# Helix packing in a minibinder against a DUF2240 protein

The starting design is an 82-residue helical minibinder that rests its first and fourth helices against a DUF2240 family protein from Methanomicrobiales.

Target: MSVRIAVAAPFKHMRKDRLQRSEFVFYIAIDRKWMNKEQANQLLERAKAEGLIAVDGGAIRPLFDVAEVSIPLGFKPTSDVLAAAESPYEELIGRIAAATEKPPQEVVAELHRIVADNFDGNLRVEAAVIILAKKYGVAFDDKLPALEKSVAKSR

Starting binder: NTLRVLKRIFMASFDGFPEKDRKLIERAIEIIEDREDNGEEIREKVEEILEKLRKSMSAKDLAIVESFLDLIFEFYLEEEED

Here is the predicted structure of the unmutated complex.
């Protein structure tokens, strides 16, 4: 529910059924300050992947009825909205799974065990995935900017 | 640069550690980055720091720190070959 509200808000505010990506990100990150620009871009990508929006030629449009969504006064993102804005390591998990011929679920389980077992559970998953990529000889340099942004947002 | 980013990612995991331990880890990174010494001298100095950390960290936690330092060292070693 609250993810749908956060996605609907830019369209309702601007009274448009199509937005440029920059308009979506600006509203969420700059006007409302619900999250930073990178998180807003990640939310957009997750919304696209989950079938909430479509992207055509740099414009985005909702795939659900925005008019049916009521946006409460004082709405702020819940933990599920912020979780939807985070997924900086999914491609690395896929590379590790391919390199080791394991299902991605086993890679995720190994990551969670490393995180849970170290630093009293405070090891960053971003750090853990880099360690695991190195262990299996998987390239990770191209993902470092996204992982850095993910680290900067948490905590 | 790539190394700065890598350091930031890993040091975020150490936020809850005692200041002394954080400074030791930072010192080990500085020894690697300084390039005043050859690779064997760097490894010796880093190992001295690891011995100090071993007194205050579990073996599991220290293994993670070692993995991070090895990654940093390997990154610098590859740059020297260019």
């Amino acid at each position: 529910m609250s993810v749908r509200i956060a996605v609907a808000a830019p369209f309702k505010h601007m009274r448009k059924d199509r937005l440029q990506r920059s308009e979506f990100v600006f509203y969420i990150a700059i006007d409302r300050k619900w999250m930073n620009k990178e998180q807003a871009n990640q939310l957009l990508e997750r919304a696209k992947a989950e079938g909430l929006i479509a992207v055509d030629g740099g414009a985005i449009r909702p795939l659900f009825d925005v008019a049916e969504v009521s946006i409460p006064l004082g709405f702020k993102p819940t933990s599920d909205v912020l979780a939807a804005a985070e997924s900086p390591y999914e491609e690395l998990i896929g590379r590790i799974a391919a390199a080791t011929e394991k299902p991605p679920q086993e890679v995720v389980a190994e990551l969670h065990r490393i995180v849970a077992d170290n630093f009293d559970g405070n090891l960053r998953v971003e750090a853990a995935v880099i360690i695991l990529a190195k262990k299996y000889g998987v390239a990770f340099d191209d993902k470092l900017p996204a992982l850095e942004k993910s680290v900067a947002k948490s905590r | 640069n790539t190394l700065r980013v890598l350091k930031r990612i890993f040091m975020a995991s150490f936020d809850g550690f005692p200041e002394k331990d954080r400074k030791l880890i930072e010192r080990a990174i500085e020894i690697i980055e300084d390039r005043e010494d050859n690779g064997e001298e760097i490894r010796e100095k880093v190992e001295e720091i690891l011995e100090k950390l071993r007194k205050s960290m579990s073996a599991k936690d220290l293994a993670i720190v070692e993995s991070f330092l090895d990654l940093i060292f390997e990154f610098y070693l590859e740059e020297e070959e260019d």

Residues numbered above 100 are the target's, and the rest are the binder's. Helix 1 lies along a largely hydrophobic surface including Ala127, Ile130 and Leu144, while helix 4 stretches from the target's Phe119 loop to Lys134. All structures and binding outcomes here are computed, and none has been measured. Each design is built on and compared with the baseline, the best design up to that point.

## Helix 1 and the hydrophobic surface

Arg8Glu/Ile9Phe/Phe14Tyr scores far below the baseline. No reliable bound arrangement emerges, so explanations are tentative. Glu8 puts a negative charge where arginine paired with the target's Glu148, and Phe9 may be too bulky for isoleucine's place between Ala127, Ile130 and Leu147.

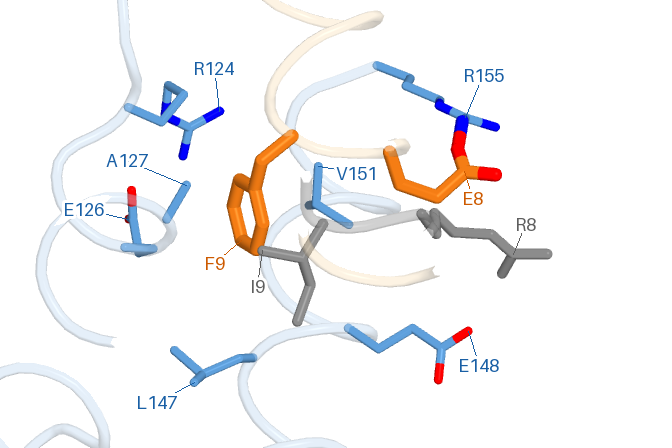
Ile9Phe and Arg8Glu near the target's Ala127, Leu147 and Glu148, with old side chains gray, new ones orange and target residues blue. Each close-up shows one of several predicted models, with close polar atoms joined by dashes; only those that persist from model to model count as bonds in the text.

Val5Ala/Phe10Ile/Leu71Ile leaves predicted binding essentially unchanged and is not kept. Ala5 still touches Leu144 and Glu148. Ile10 gives up phenylalanine's packing on Ala127, Ile130 and Ile131, but Ile71 reaches Ile130 and the binder's Phe68 picks up Ala127, which may compensate.

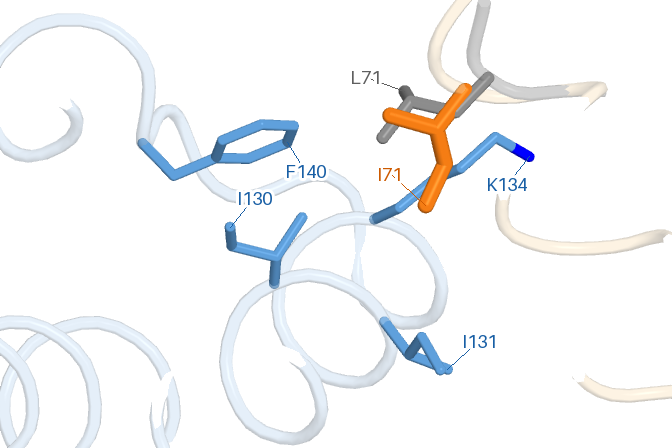
Leu71Ile beside the target's Ile130, Lys134 and Phe140.

With Ile9Val/Lys60Phe/Asp61Asn, the modelled interface deteriorates sharply, and the binder's placement becomes uncertain. Valine shortens a well-packed side chain, while Asn61 removes the charge from a residue that hydrogen-bonded to the target's Phe119 backbone. Either could matter, as could the new aromatic at 60.

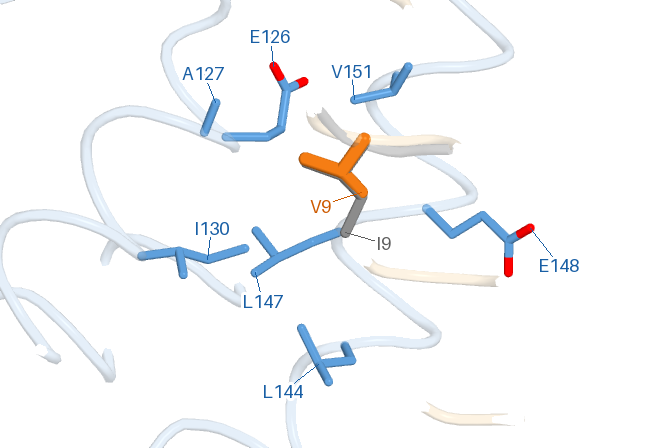
Ile9Val with the target's Ala127, Ile130 and Leu147.

Arg4Tyr/Phe10Ile/Ser13Val is predicted to bind more weakly. Position 4 stays off the interface, and Ile10 again loses its packing. Valine cannot reproduce serine's side-chain hydrogen bonding, and the bond to the target's Arg124 backbone disappears. Since Phe10Ile was tolerated earlier, Ser13Val is the likelier cause.

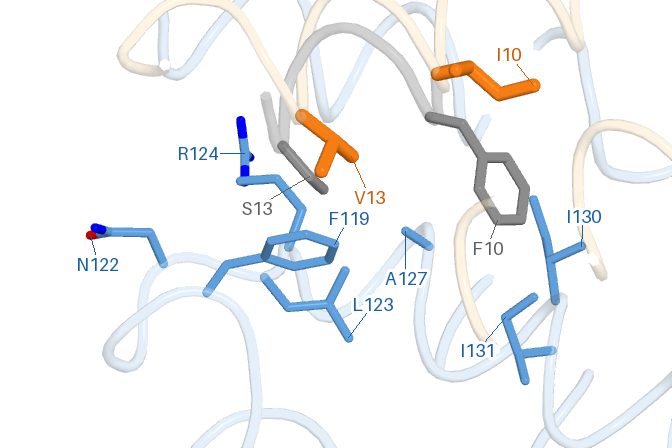
Ser13Val and Phe10Ile near the target's Leu123, Arg124 and Ala127.

## The Glu148 and Phe119 ends of the site

For Val5Ser/Ile64Met the predicted effect is positive, and this becomes the baseline. Ser5 keeps valine's contacts and adds a hydrogen bond to the target's Glu148. Flexible Met64 packs on Asn118, Phe119 and Ile131, while the binder's Val65 and Phe68 gain Phe119 and Lys60 bonds to the Asp117 backbone. Either mutation could be responsible.

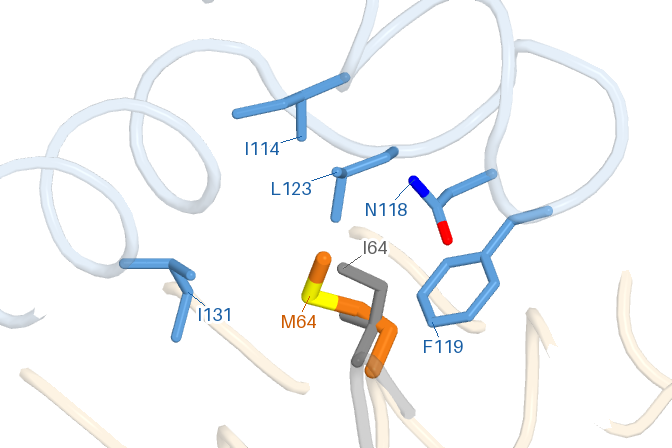
Ile64Met among the target's Asn118, Phe119 and Ile131.

Ile9Met/Val65Trp falls far below this baseline. Met9 loses the target's Glu126 and Ala127, suggesting that an unbranched chain fills the space less well. Trp65 reaches only Phe119, as valine did, and Lys60's hydrogen bond is gone.

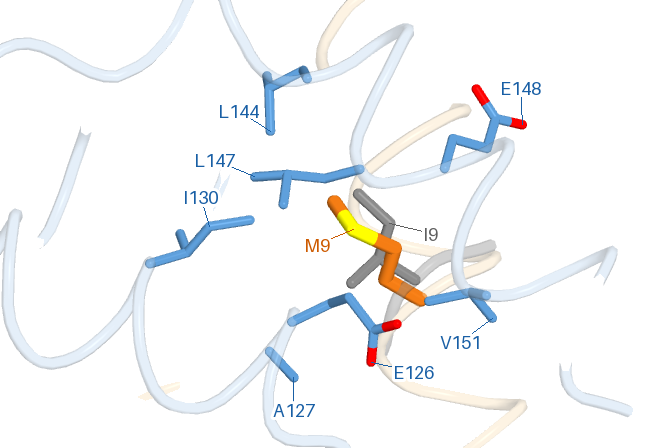
Ile9Met near the target's Glu126, Ala127 and Ile130.

Ile9Met/Asp61Ile is also predicted to bind much more weakly. Methionine again misses Ala127, and nonpolar Ile61 loses both aspartate's packing on the target's Phe119 and its hydrogen bond to that backbone.

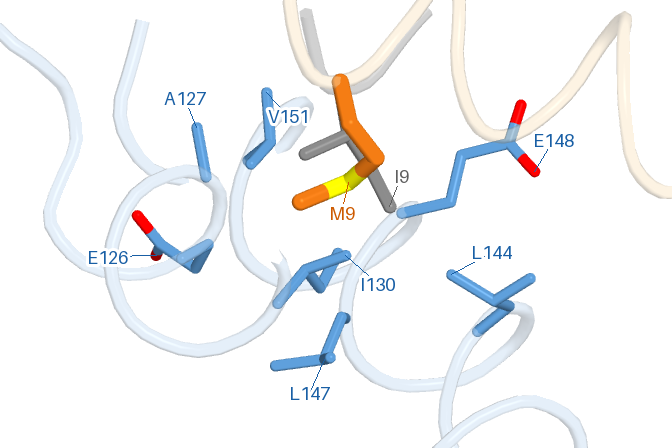
Ile9Met with the target's Ala127, Leu147 and Val151.

The predicted effect of Thr2Lys/Ile9His/Phe17Tyr is strongly negative, with no dependable docking to inspect. Histidine would bring a polar ring into isoleucine's mostly hydrophobic surroundings, although the hydroxyl added at 17, beside the target's Phe119, might contribute too.

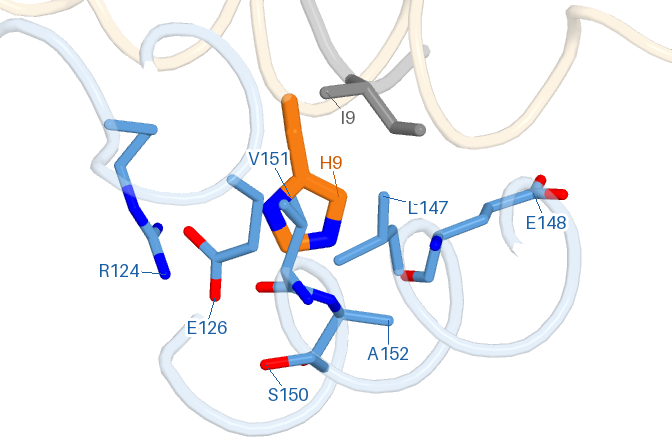
Ile9His, overlaid on the earlier design's pose, near the target's Glu126, Leu147 and Val151.

The modelled interface deteriorates with Leu6Ala/Met64Glu/Glu74Gly. Ala6 only grazes the target's Ile130 and Leu144, and Gly74 forfeits the salt bridge to Lys134. Glu64 loses Asn118 and Ile131 and brings its negative charge close to Asp120. All three are plausible costs, despite a new salt bridge from Lys60 to Asp120.

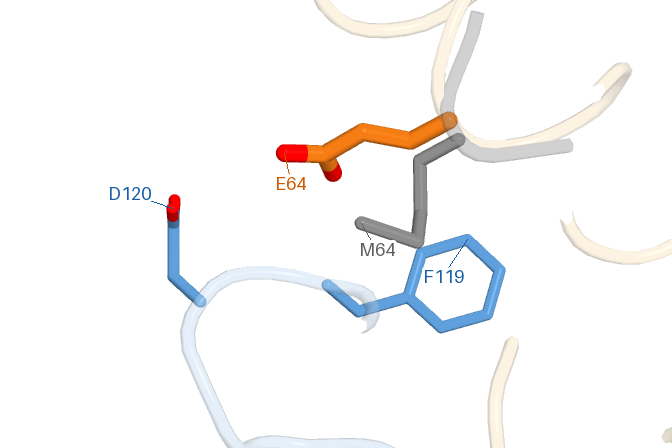
Met64Glu by the target's Phe119 and Asp120, with the old binder overlaid on the new pose.

## The polar rim

Ser5Ile/Ser13Asn/Phe68Leu scores about level with the baseline, which stays. Ile5 retains packing but loses the hydrogen bond to the target's Glu148. Asn13 preserves the bond to the Arg124 backbone, and the smaller Leu68 holds Phe119 and Leu123 but not Ala127 or Ile131. These losses appear tolerable or offset.

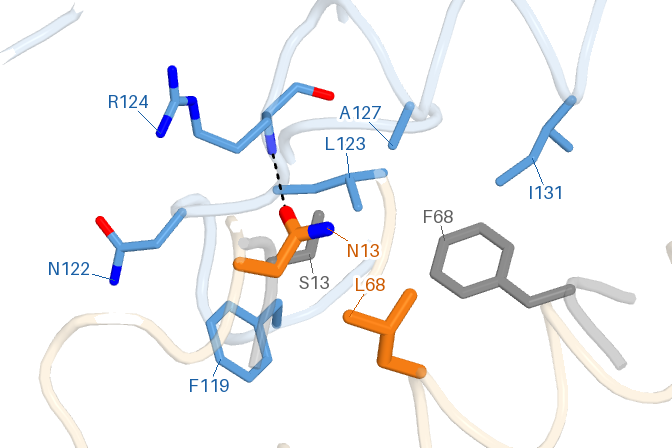
Ser13Asn and Phe68Leu near the target's Phe119, Leu123 and Arg124.

Thr2Lys/Phe10Ile/Glu48Gly makes no real predicted difference and is dropped. Lys2 forms a salt bridge with the target's Asp141, Ile10 again loses contact, and position 48 lies off the interface. A gain and a loss may cancel, or both may be minor.

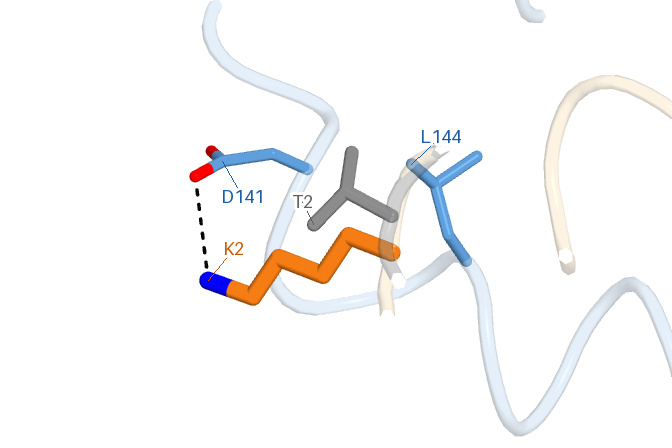
Thr2Lys beside the target's Asp141 and Leu144.

Ser13Asn/Ser58Lys/Glu81Ala is predicted to bind more tightly and takes over as baseline. Asn13 keeps the backbone hydrogen bond and trades packing on Leu123 for Arg124. Lys58 reaches from a binder loop to form a salt bridge with the target's Asp120, where serine had no stable contact. That is an appealing explanation, since position 81 touches nothing on the target, but no design isolates it.

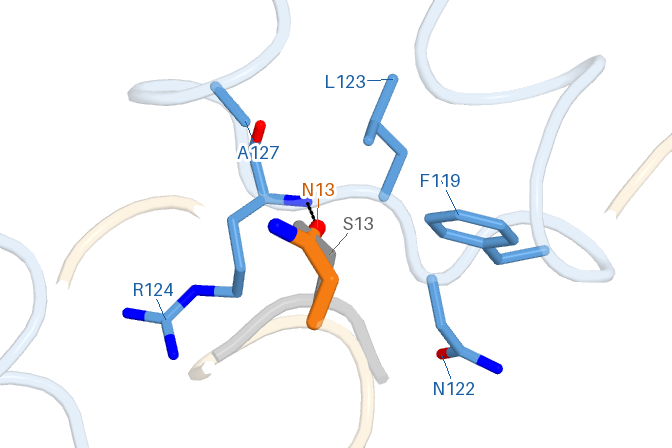
Ser13Asn with the target's Phe119, Leu123 and Arg124.

## Helix 4 and the facing side of helix 1

The modelled interface improves with Thr2Asn/Leu71Val/Glu78Lys, and all three are carried forward. Asn2 touches the target's Leu144 as threonine did. Val71 keeps Lys134 and Phe140 but releases Ile130, and the binder's Phe75 gains Leu144. Lys78 has no lasting target contact. These small shifts do not clearly explain the gain.

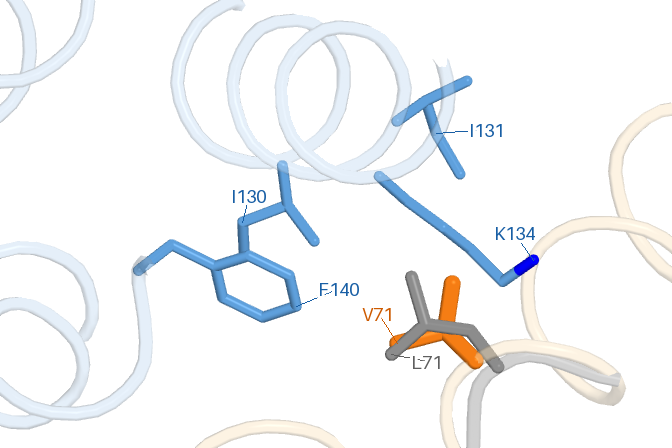
Leu71Val near the target's Ile130, Lys134 and Phe140.

Asn13Gln/Asp61Thr/Ser67Pro scores far below the baseline. Gln13 still bonds to the target's Arg124 backbone, but Thr61 hardly reaches Phe119, and both Lys58's salt bridge and Lys60's hold on Asp117 vanish. Proline may distort helix 4, compounding the change at 61.

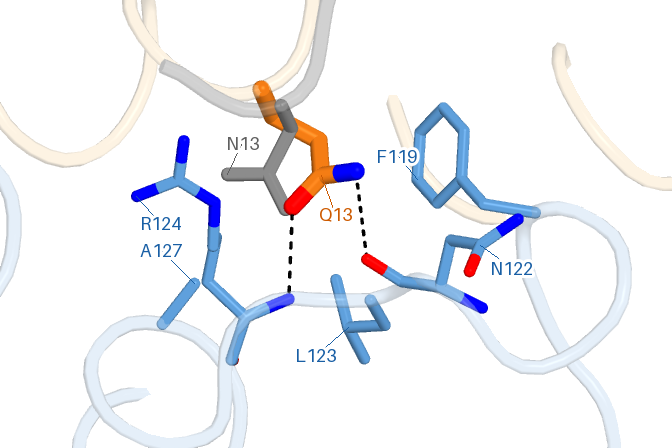
Asn13Gln beside the target's Phe119, Leu123 and Arg124.

Phe17Thr/Val71Trp has a large negative predicted effect. Thr17 loses phenylalanine's packing on the target's Phe119. Trp71 meets Ile131 instead of Lys134 and Phe140, suggesting that its bulk shifts the binder, and the salt bridge from Asp15 to the target's Arg155 breaks.

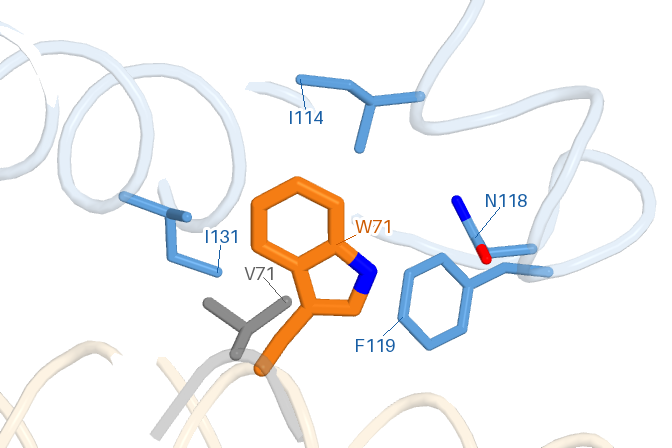
Val71Trp near the target's Phe119 and Ile131, with the old binder overlaid on the new pose.

Predicted binding is much weaker for Arg8Lys/Ile9Asn. Lys8 preserves the salt bridge to the target's Glu148, so suspicion falls on Asn9. It hydrogen-bonds to the Glu126 and Ala127 backbones but abandons Ile130 and Leu147, apparently a poor exchange for hydrophobic packing.

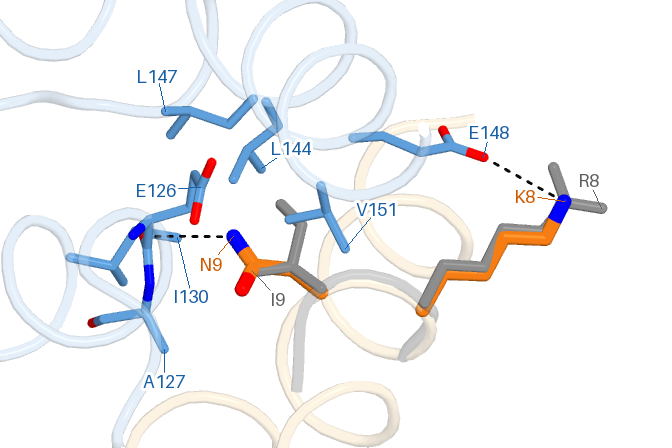
Ile9Asn and Arg8Lys near the target's Glu126, Ala127, Ile130 and Glu148.

## The resulting interface

The best design overall carries Thr2Asn/Val5Ser/Ser13Asn/Ser58Lys/Ile64Met/Leu71Val/Glu78Lys/Glu81Ala. It scores far above the start, with a confidently modelled interface.

Final binder: NNLRSLKRIFMANFDGFPEKDRKLIERAIEIIEDREDNGEEIREKVEEILEKLRKSMKAKDLAMVESFLDVIFEFYLKEEAD

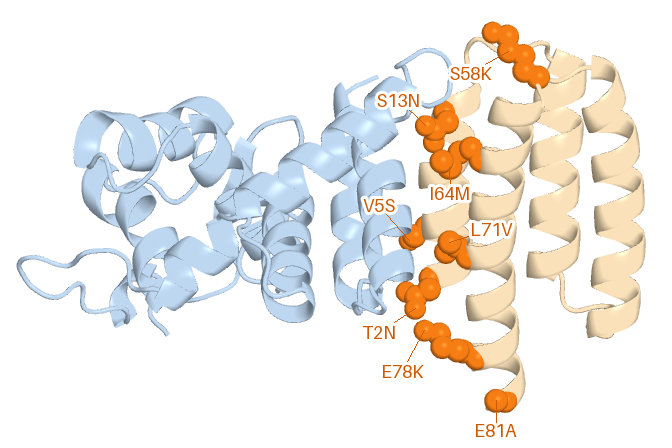
The final complex, with the target pale blue, the binder pale orange and side chains changed from the start as orange spheres.

The predictions favor isoleucine at binder position 9, against the target's Ala127, Ile130 and Leu147. Every design replacing it fares far worse, though always alongside other mutations. The same holds for Asp61. Around the target's Phe119, the favored arrangement is hydrophobic packing from Phe14, Phe17, Met64 and Phe68. Leu6 covers Ile130 and Leu144, and a compact aliphatic residue suits 71, while Phe10 appears replaceable.

At the rim, the models favor serine or asparagine at 13 for the Arg124 backbone, Ser5 and Arg8 for Glu148, Lys58 for Asp120, and Glu74 for Lys134. With the caveat that mutations came in groups, they argue against replacing Ile9 or Asp61, an acid at 8 or 64, valine at 13, tryptophan at 65 or 71, and proline within helix 4.